Fitting a nanobody to a helical patch of glycerol dehydrogenase

The surface this nanobody covered was mostly helical, built from two stretches of a Clostridium glycerol dehydrogenase. One offered a tyrosine and aliphatic side chains before turning into a loop, and the other set a second tyrosine among charged residues. Nothing here was measured: every structure and every effect on binding is a prediction.

Target sequence: MAGTSRPCSGSEHMISHSIDYILGGRAPHGIQVALGTIISLMLYKEDYSVIIDIYKRLEISLPKLTREEFLRVMDYAPETRKGRYTIFDTIDDKKVYEDIYEELSHMGIF

Starting nanobody: QVQLVESGGGLVQVGGSLRLSCVVSGSIDDLSVMGWYRQAPGKRREMVADIASEGATRYAGSVKGRFTISRDNAKKTSYLQMNNVKPEDTGVYYCRLWNGSSYWGQGTQVTVSS

The predicted pose of the binder on its target:
């Protein structure tokens, strides 16, 4: 799966589960995990462009979230898998979520 | 600003039933999660069940099939129906509201006697 192996270990699924739980689901599971993977790579400061390019070429839309929805989903995601060390345990300043939202909005994802 | 009040705790015999209620004063929104946690003496507080505003639920494995969480959004209330209780269900039960921040009730004691 992801070449760096552990940077996305579980966080992409936690984001997808949070979308399911908080928002009632916004896309099929695989599509929500793809969005979660993009967000996870952005958190790790790794290259996410390949995934976006693949979805654009396949003409598959990723779920659109409002700013409030996105921030709530990200805040809740750690609650979906308590007791597991993830990228969420390293985040000191949640302004990073705002920055991710703005970037995804500029790309037309949100 | 936000306060949570639990009620319904008490003594219950093994195999019996008990219903807990938690009323929220203040505003809640449609992105909130209401939940129940419990703490036995000397142990960490653990999640029992929670319920999202749109009705999705989660349960700890130890209570699945025996406990049911529900919420009434108009009354700003969550309920935990505890059926077929076991001695290991004994503890202080805390309700939680999560809306980006966590708010907790003071706790209500549940004691399961044989």
């Amino acid at each position: 799966m992801a070449g760096t192996s552990r940077p996305c270990s579980g966080s992409e699924h936690m984001i997808s589960h949070s979308i399911d739980y908080i928002l009632g689901g916004r896309a099929p599971h695989g599509i929500q995990v793809a969005l979660g993977t993009i967000i996870s790579l952005m958190l790790y400061k790794e290259d996410y462009s390949v995934i976006i390019d693949i979805y654009k070429r396949l003409e598959i839309s990723l779920p659109k979230l409002t700013r409030e929805e996105f921030l709530r989903v990200m805040d809740y995601a750690p609650e979906t898998r308590k007791g597991r060390y993830t990228i969420f345990d390293t985040i000191d300043d949640k302004k990073v979520y705002e920055d991710i939202y703005e970037e995804l909005s500029h790309m037309g994802i949100f | 600003q936000v306060q949570l009040v639990e009620s319904g705790g008490g003594l219950v015999q093994v195999g019996g039933s008990l219903r807990l209620s938690c009323v929220v004063s203040g505003s809640i929104d449609d992105l909130s999660v209401m939940g129940w946690y419990r703490q036995a003496p000397g142990k960490r507080r653990e999640m029992v069940a929670d319920i999202a505003s749109e009705g999705a639920t989660r349960y700890a494995g130890s209570v699945k099939g025996r406990f049911t969480i529900s919420r009434d959004n108009a009354k700003k209330t969550s309920y935990l129906q505890m059926n077929n209780v076991k001695p290991e269900d004994t503890g202080v039960y805390y309700c939680r509201l999560w809306n980006g921040s966590s708010y907790w009730g003071q706790g209500t004691q549940v004691t399961v006697s044989s």

Numbering runs sequentially along each chain, without an antibody scheme. At the start, the binder's CDR2 loop gathered around target Y21, CDR1 reached from target I22 to E68 and R72, and CDR3 lay along target R72 to E79. A script chose the mutations, making each variant from the best design so far.

1. R96D reversed the charge of a CDR3 arginine that formed a salt bridge with target E79. The mutation was predicted to make the binder far less sticky toward the target. No reliable bound arrangement emerged, probably because an attraction had been traded for two carboxylates that would repel each other.

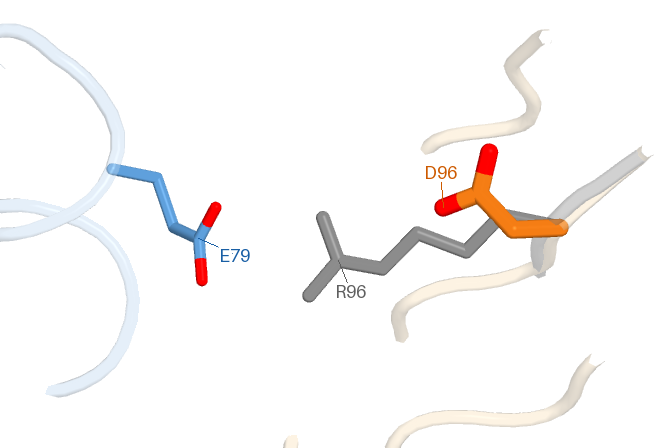
R96D overlaid on the earlier pose near target E79, with the old side chain gray, the new one orange and target residues blue. The close-ups each come from a single predicted structure, whose polar contacts are dashed; a bond that most other predictions lack is treated as absent in the text.

2. A52L enlarged a CDR2 alanine that rested against target Y21. Relative to the starting design, this was predicted to be detrimental to binding. The complex could not be modelled with confidence. Alanine has only a methyl group, and leucine may have needed more room than the tyrosine left.

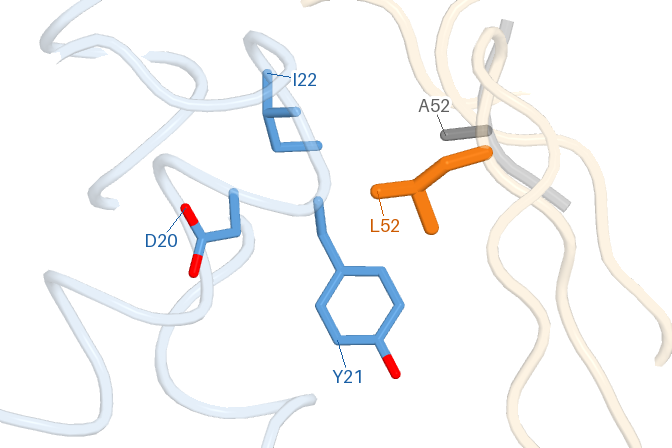
A52L beside target D20, Y21 and I22.

3. A52M put a flexible, unbranched side chain at the same contact with target Y21. It shifted computed binding very unfavorably. The binder's placement was again uncertain, and since flexibility did not rescue a larger residue, size was the likelier problem.

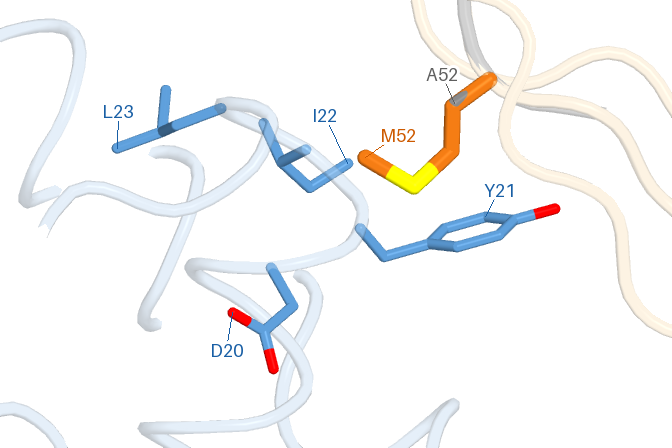
A52M on the earlier pose, with target D20 through L23.

4. L31V/R58P changed two well-connected residues. Binder L31 packed against target I22, E68 and R72 and made a backbone hydrogen bond to R72, while binder R58 lay on target Y21 and hydrogen-bonded to Y76 and the backbone of E79. The modelled binder became less sticky, with no dependable pose. Valine has less reach and proline cannot donate hydrogen bonds, so either could have been responsible.

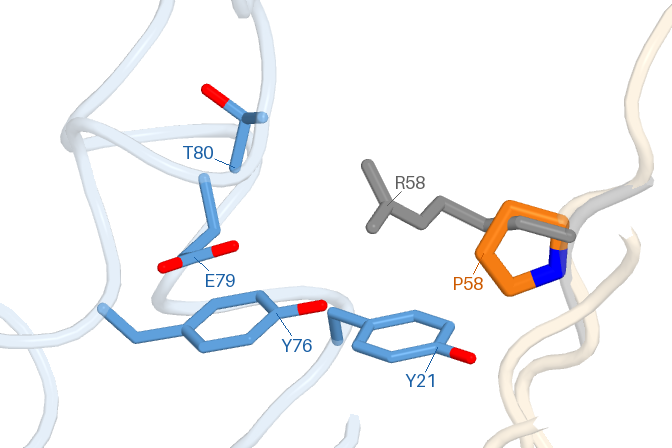
R58P on the earlier pose, with target Y21, Y76, E79 and T80.

5. L31I swapped the leucine touching target I22, E68 and R72 for its isomer. The prediction was strongly detrimental to binding, and no convincing complex formed. Isoleucine is about as hydrophobic but branches nearer the backbone, which suggests that shape mattered here.

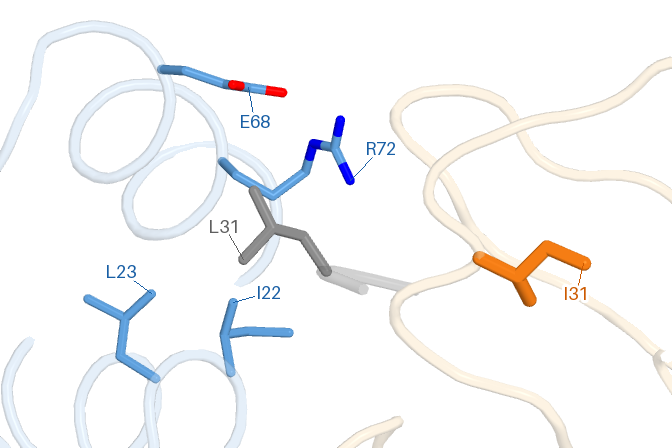
L31I on the earlier pose, with target I22, L23, E68 and R72.

6. I51R/R58I replaced an isoleucine that only grazed target Y21, along with the arginine linking target Y21, Y76 and E79. Predicted binding shifted unfavorably, and the pose was unresolved. Isoleucine could not supply the side-chain hydrogen bonds of R58, though the new charge at 51 might also have disturbed CDR2.

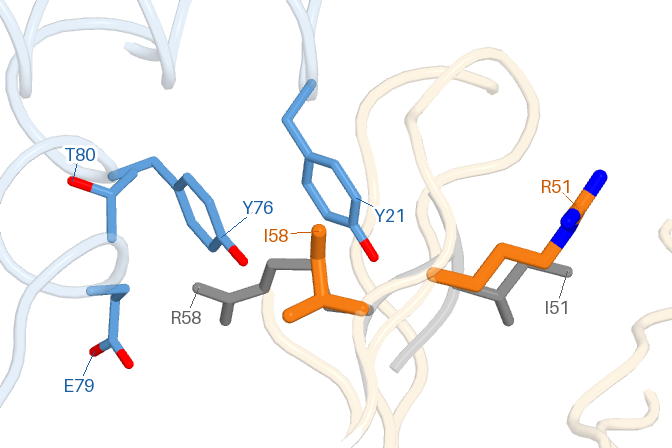
I51R/R58I on the earlier pose, with target Y21, Y76, E79 and T80.

7. R58Y/R96L/G100R removed both binder arginines that contacted target E79 and added one at a glycine that brushed target R72. The binder was computed to be much less sticky, and it had no trustworthy placement. Leaving E79 without its partners was a plausible cause, as was bringing positive charge toward R72.

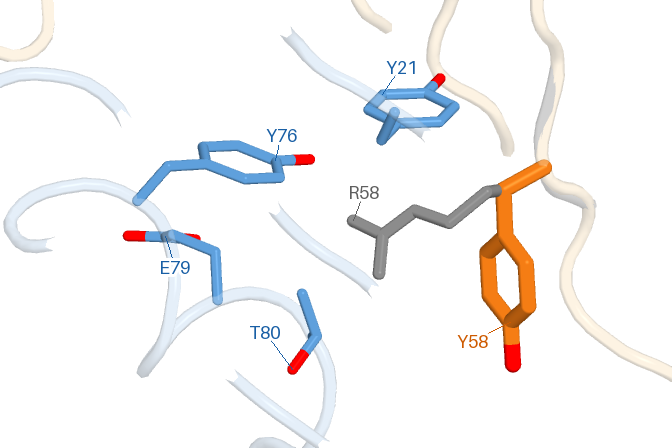
R58Y on the earlier pose, with target Y21, Y76, E79 and T80.

8. D50L/R96Y altered the CDR2 aspartate that packed on and hydrogen-bonded to target Y21, plus the arginine paired with target E79. The combination was predicted to be highly detrimental. No clear binding mode remained. Leucine has no polar side-chain group and tyrosine no positive charge, so both polar contacts were probably compromised.

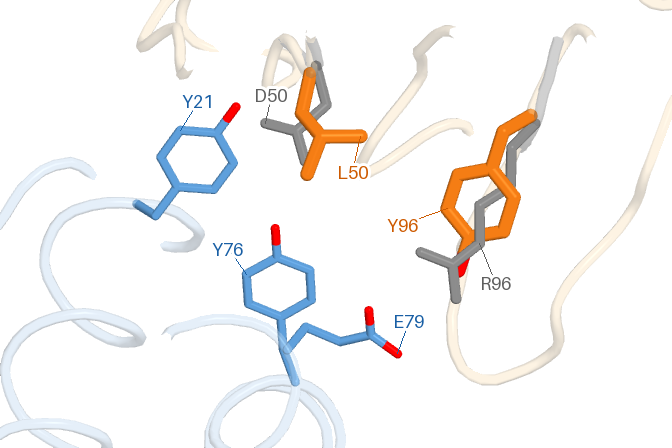
D50L/R96Y on the earlier pose, with target Y21, Y76 and E79.

9. W98I/N99S/S102T reworked CDR3, where W98 lay across target R72, D75 and Y76, N99 skimmed R72, and S102 had no consistent contact. Modelled binding moved in the unfavorable direction, without a credible pose. Losing tryptophan's broad ring was the obvious suspect, but it was not tested alone.

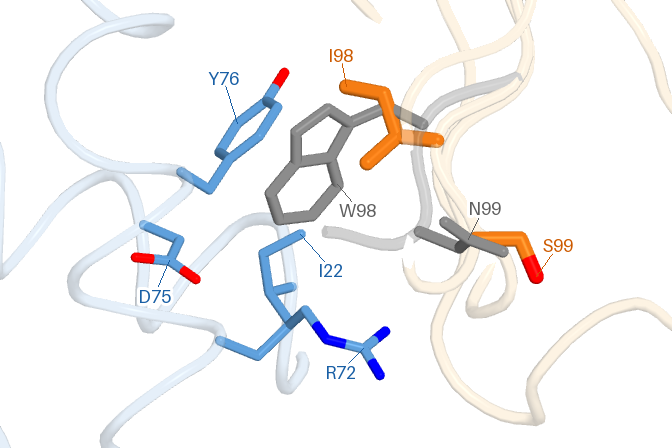
W98I/N99S on the earlier pose, with target I22, R72, D75 and Y76.

10. L31F/S32G/D50Y changed the leucine on target I22, E68 and R72, a serine at the fringe of R72, and the aspartate bonded to Y21. The binder came out less sticky in the prediction and could not be placed reliably. Either aromatic ring might have crowded the interface, and glycine might have loosened CDR1.

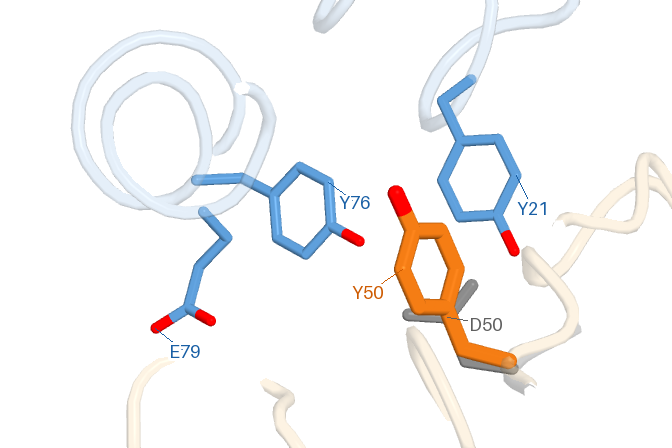
D50Y on the earlier pose, with target Y21, Y76 and E79.

11. A56W enlarged a CDR2 alanine that packed on target Y21 and made a backbone hydrogen bond to it. This was expected to be detrimental to binding. The modelled arrangement was too uncertain to show why, although the large, rigid indole may have fitted poorly beside the tyrosine.

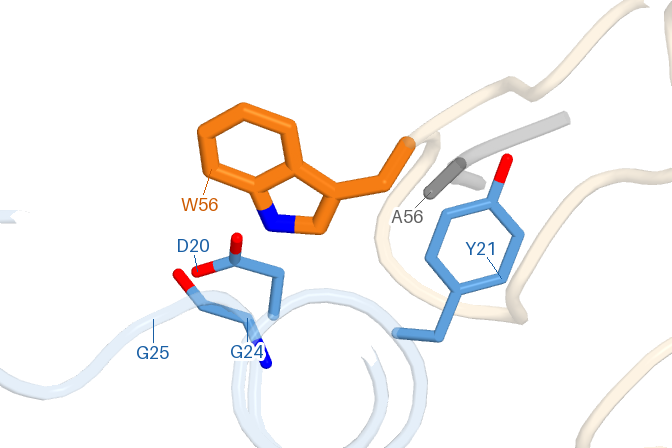
A56W beside target D20, Y21, G24 and G25.

12. E54N replaced a CDR2 glutamate that lightly touched target L23 and G24. It shifted predicted binding favorably, making this the best design so far. N54 hydrogen-bonded to the backbone of target Y21. The likely reason was that an amide can donate a hydrogen bond to a backbone carbonyl, which a charged glutamate cannot.

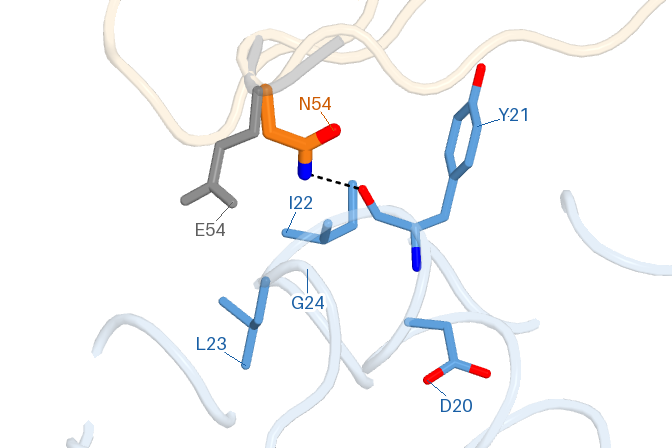
E54N beside target D20 through G24.

13. D30S/I51L/A56L changed an aspartate with no stable target contact and two residues that now made backbone hydrogen bonds to target Y21, with A56 also packing on it. The binder was predicted to be stickier, and all three mutations were carried forward. S30 grazed target I22, L51 only brushed Y21, and L56 kept both of alanine's contacts. Binder D50 gained a hydrogen bond to target Y76, while binder W98 gained one to D75 and packing on I22. Leucine at 56 may have covered the tyrosine better, but no single mutation could be credited.

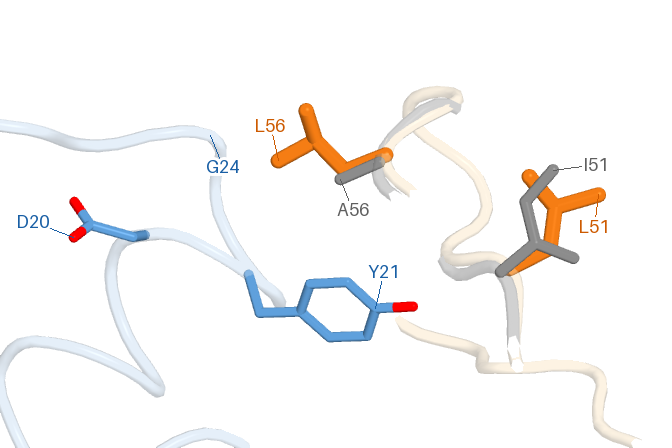
I51L/A56L beside target D20, Y21 and G24.

14. L31F/A52K/G100L enlarged the leucine on target I22, E68, E69 and R72, the alanine on Y21, and the glycine skimming R72 and D75. Against the best design so far, the computed effect was severely detrimental. No well-defined complex emerged. Lysine fitted the pattern of larger residues faring poorly at 52, though the other two could also have contributed.

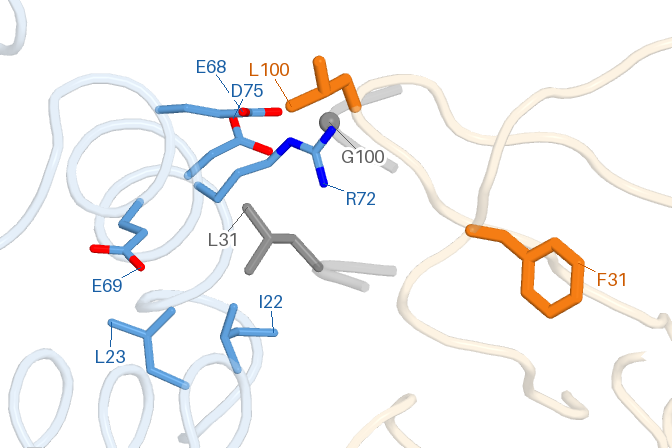
L31F/G100L on the earlier pose, with target I22, L23, E68, E69, R72 and D75.

15. L56K/T57V replaced the leucine lying on target Y21 and a threonine that scarcely met it. Predicted binding took a large unfavorable turn. K56 kept the backbone hydrogen bond and packed on target D20, Y21 and G24, V57 stayed peripheral, and binder W98 lost its hydrogen bond to target D75. These contacts did not explain so large a drop.

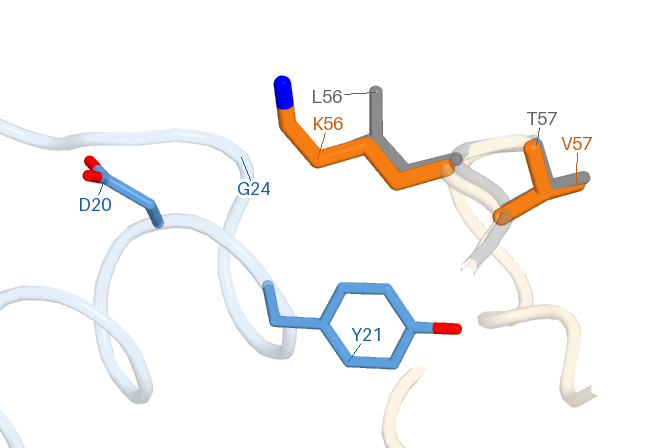
L56K/T57V beside target D20, Y21 and G24.

16. L31I/D50E/L56G changed the leucine spanning target I22 to R72, the aspartate bonded to Y21 and Y76, and the leucine on Y21. The modelled binder was far less sticky and lacked a settled pose. L31I had already been costly alone, so the result said little about lengthening the acid at 50 or removing the side chain at 56.

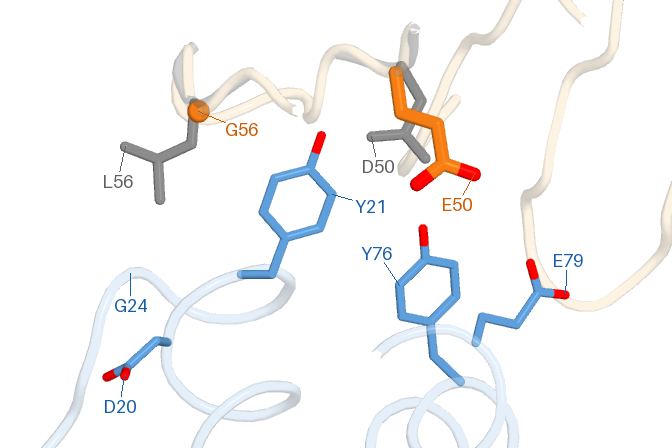
D50E/L56G on the earlier pose, with target D20, Y21, G24, Y76 and E79.

17. L51I/G100A restored the original isoleucine at the edge of target Y21 and added a methyl group to the glycine near target R72 and D75. The pair was predicted to be beneficial, and became the best design so far. Both new residues touched the target only lightly. Binder Y37, in the framework, gained a hydrogen bond to target E79, and binder R58 a backbone hydrogen bond to Y21. Binder W98 took up packing on E79, giving up its packing on I22 and R72 and its bond to D75. The benefit may have been indirect, through loop shape.

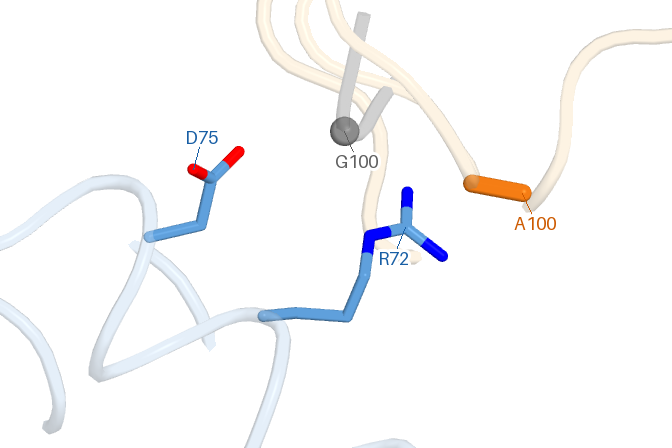
G100A beside target R72 and D75.

18. L31I/T57L/R96K changed the leucine on target I22, E68, E69 and R72, the threonine grazing Y21, and the arginine paired with E79. Computed binding shifted unfavorably. K96 preserved the salt bridge and L57 stayed marginal, but I31 had no steady contact. Target R72 lost its salt bridge to binder D29 and its hydrogen bond to the N99 backbone. New contacts from binder S30 to R72, S32 to I22 and W98 to D75 apparently did not compensate, nor did parting D29 from the like-charged E68. A displaced CDR1 would fit the earlier L31I result.

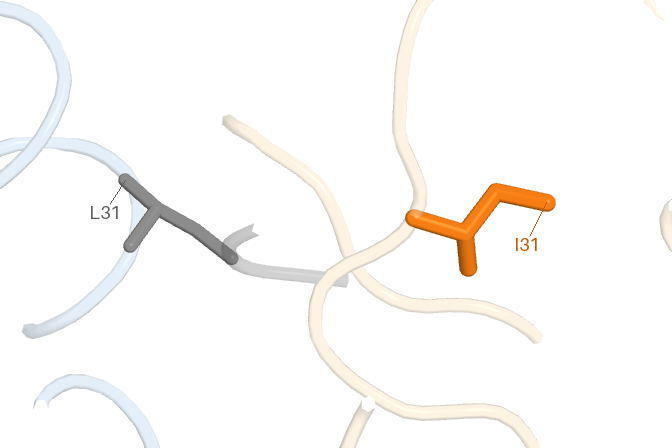
L31I, with the old binder laid onto the new pose and no target residue close enough to be drawn.

The best design overall was variant 17, which differed from the start by D30S/E54N/A56L/G100A. It was predicted to bind far better than the starting nanobody, with moderate confidence in the modelled interface.

Final nanobody: QVQLVESGGGLVQVGGSLRLSCVVSGSIDSLSVMGWYRQAPGKRREMVADIASNGLTRYAGSVKGRFTISRDNAKKTSYLQMNNVKPEDTGVYYCRLWNASSYWGQGTQVTVSS

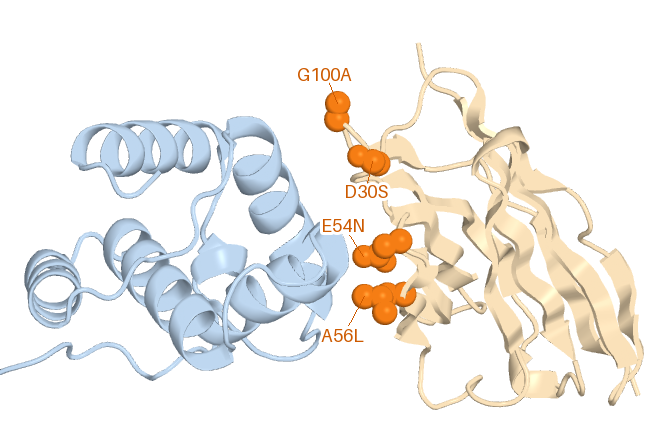
The whole final complex, with the target pale blue, the binder pale orange and the side chains that differ from the start as orange spheres.

The predictions favored a close fit around target Y21: a small alanine at binder position 52, an asparagine at 54 to hydrogen-bond to the target backbone, and valine 33 and aspartate 50 contacting both Y21 and Y76. Leucine suited 56, although it arrived with other mutations. Target E79 was best served by arginine 96, supported by arginine 58 and tyrosine 37, with tryptophan 98 lying across Y76 and E79. On the CDR1 side, the favored design kept leucine 31 against target I22, E68, E69 and R72, and aspartate 29 paired with R72.

The predictions argued against extra bulk at 52, tryptophan at 56, an acid at 96, and even the mild swap to isoleucine at 31. Every variant replacing D50, R58 or W98 also fared worse, though always alongside other mutations. The predicted gains all came from modest changes that left those central residues in place.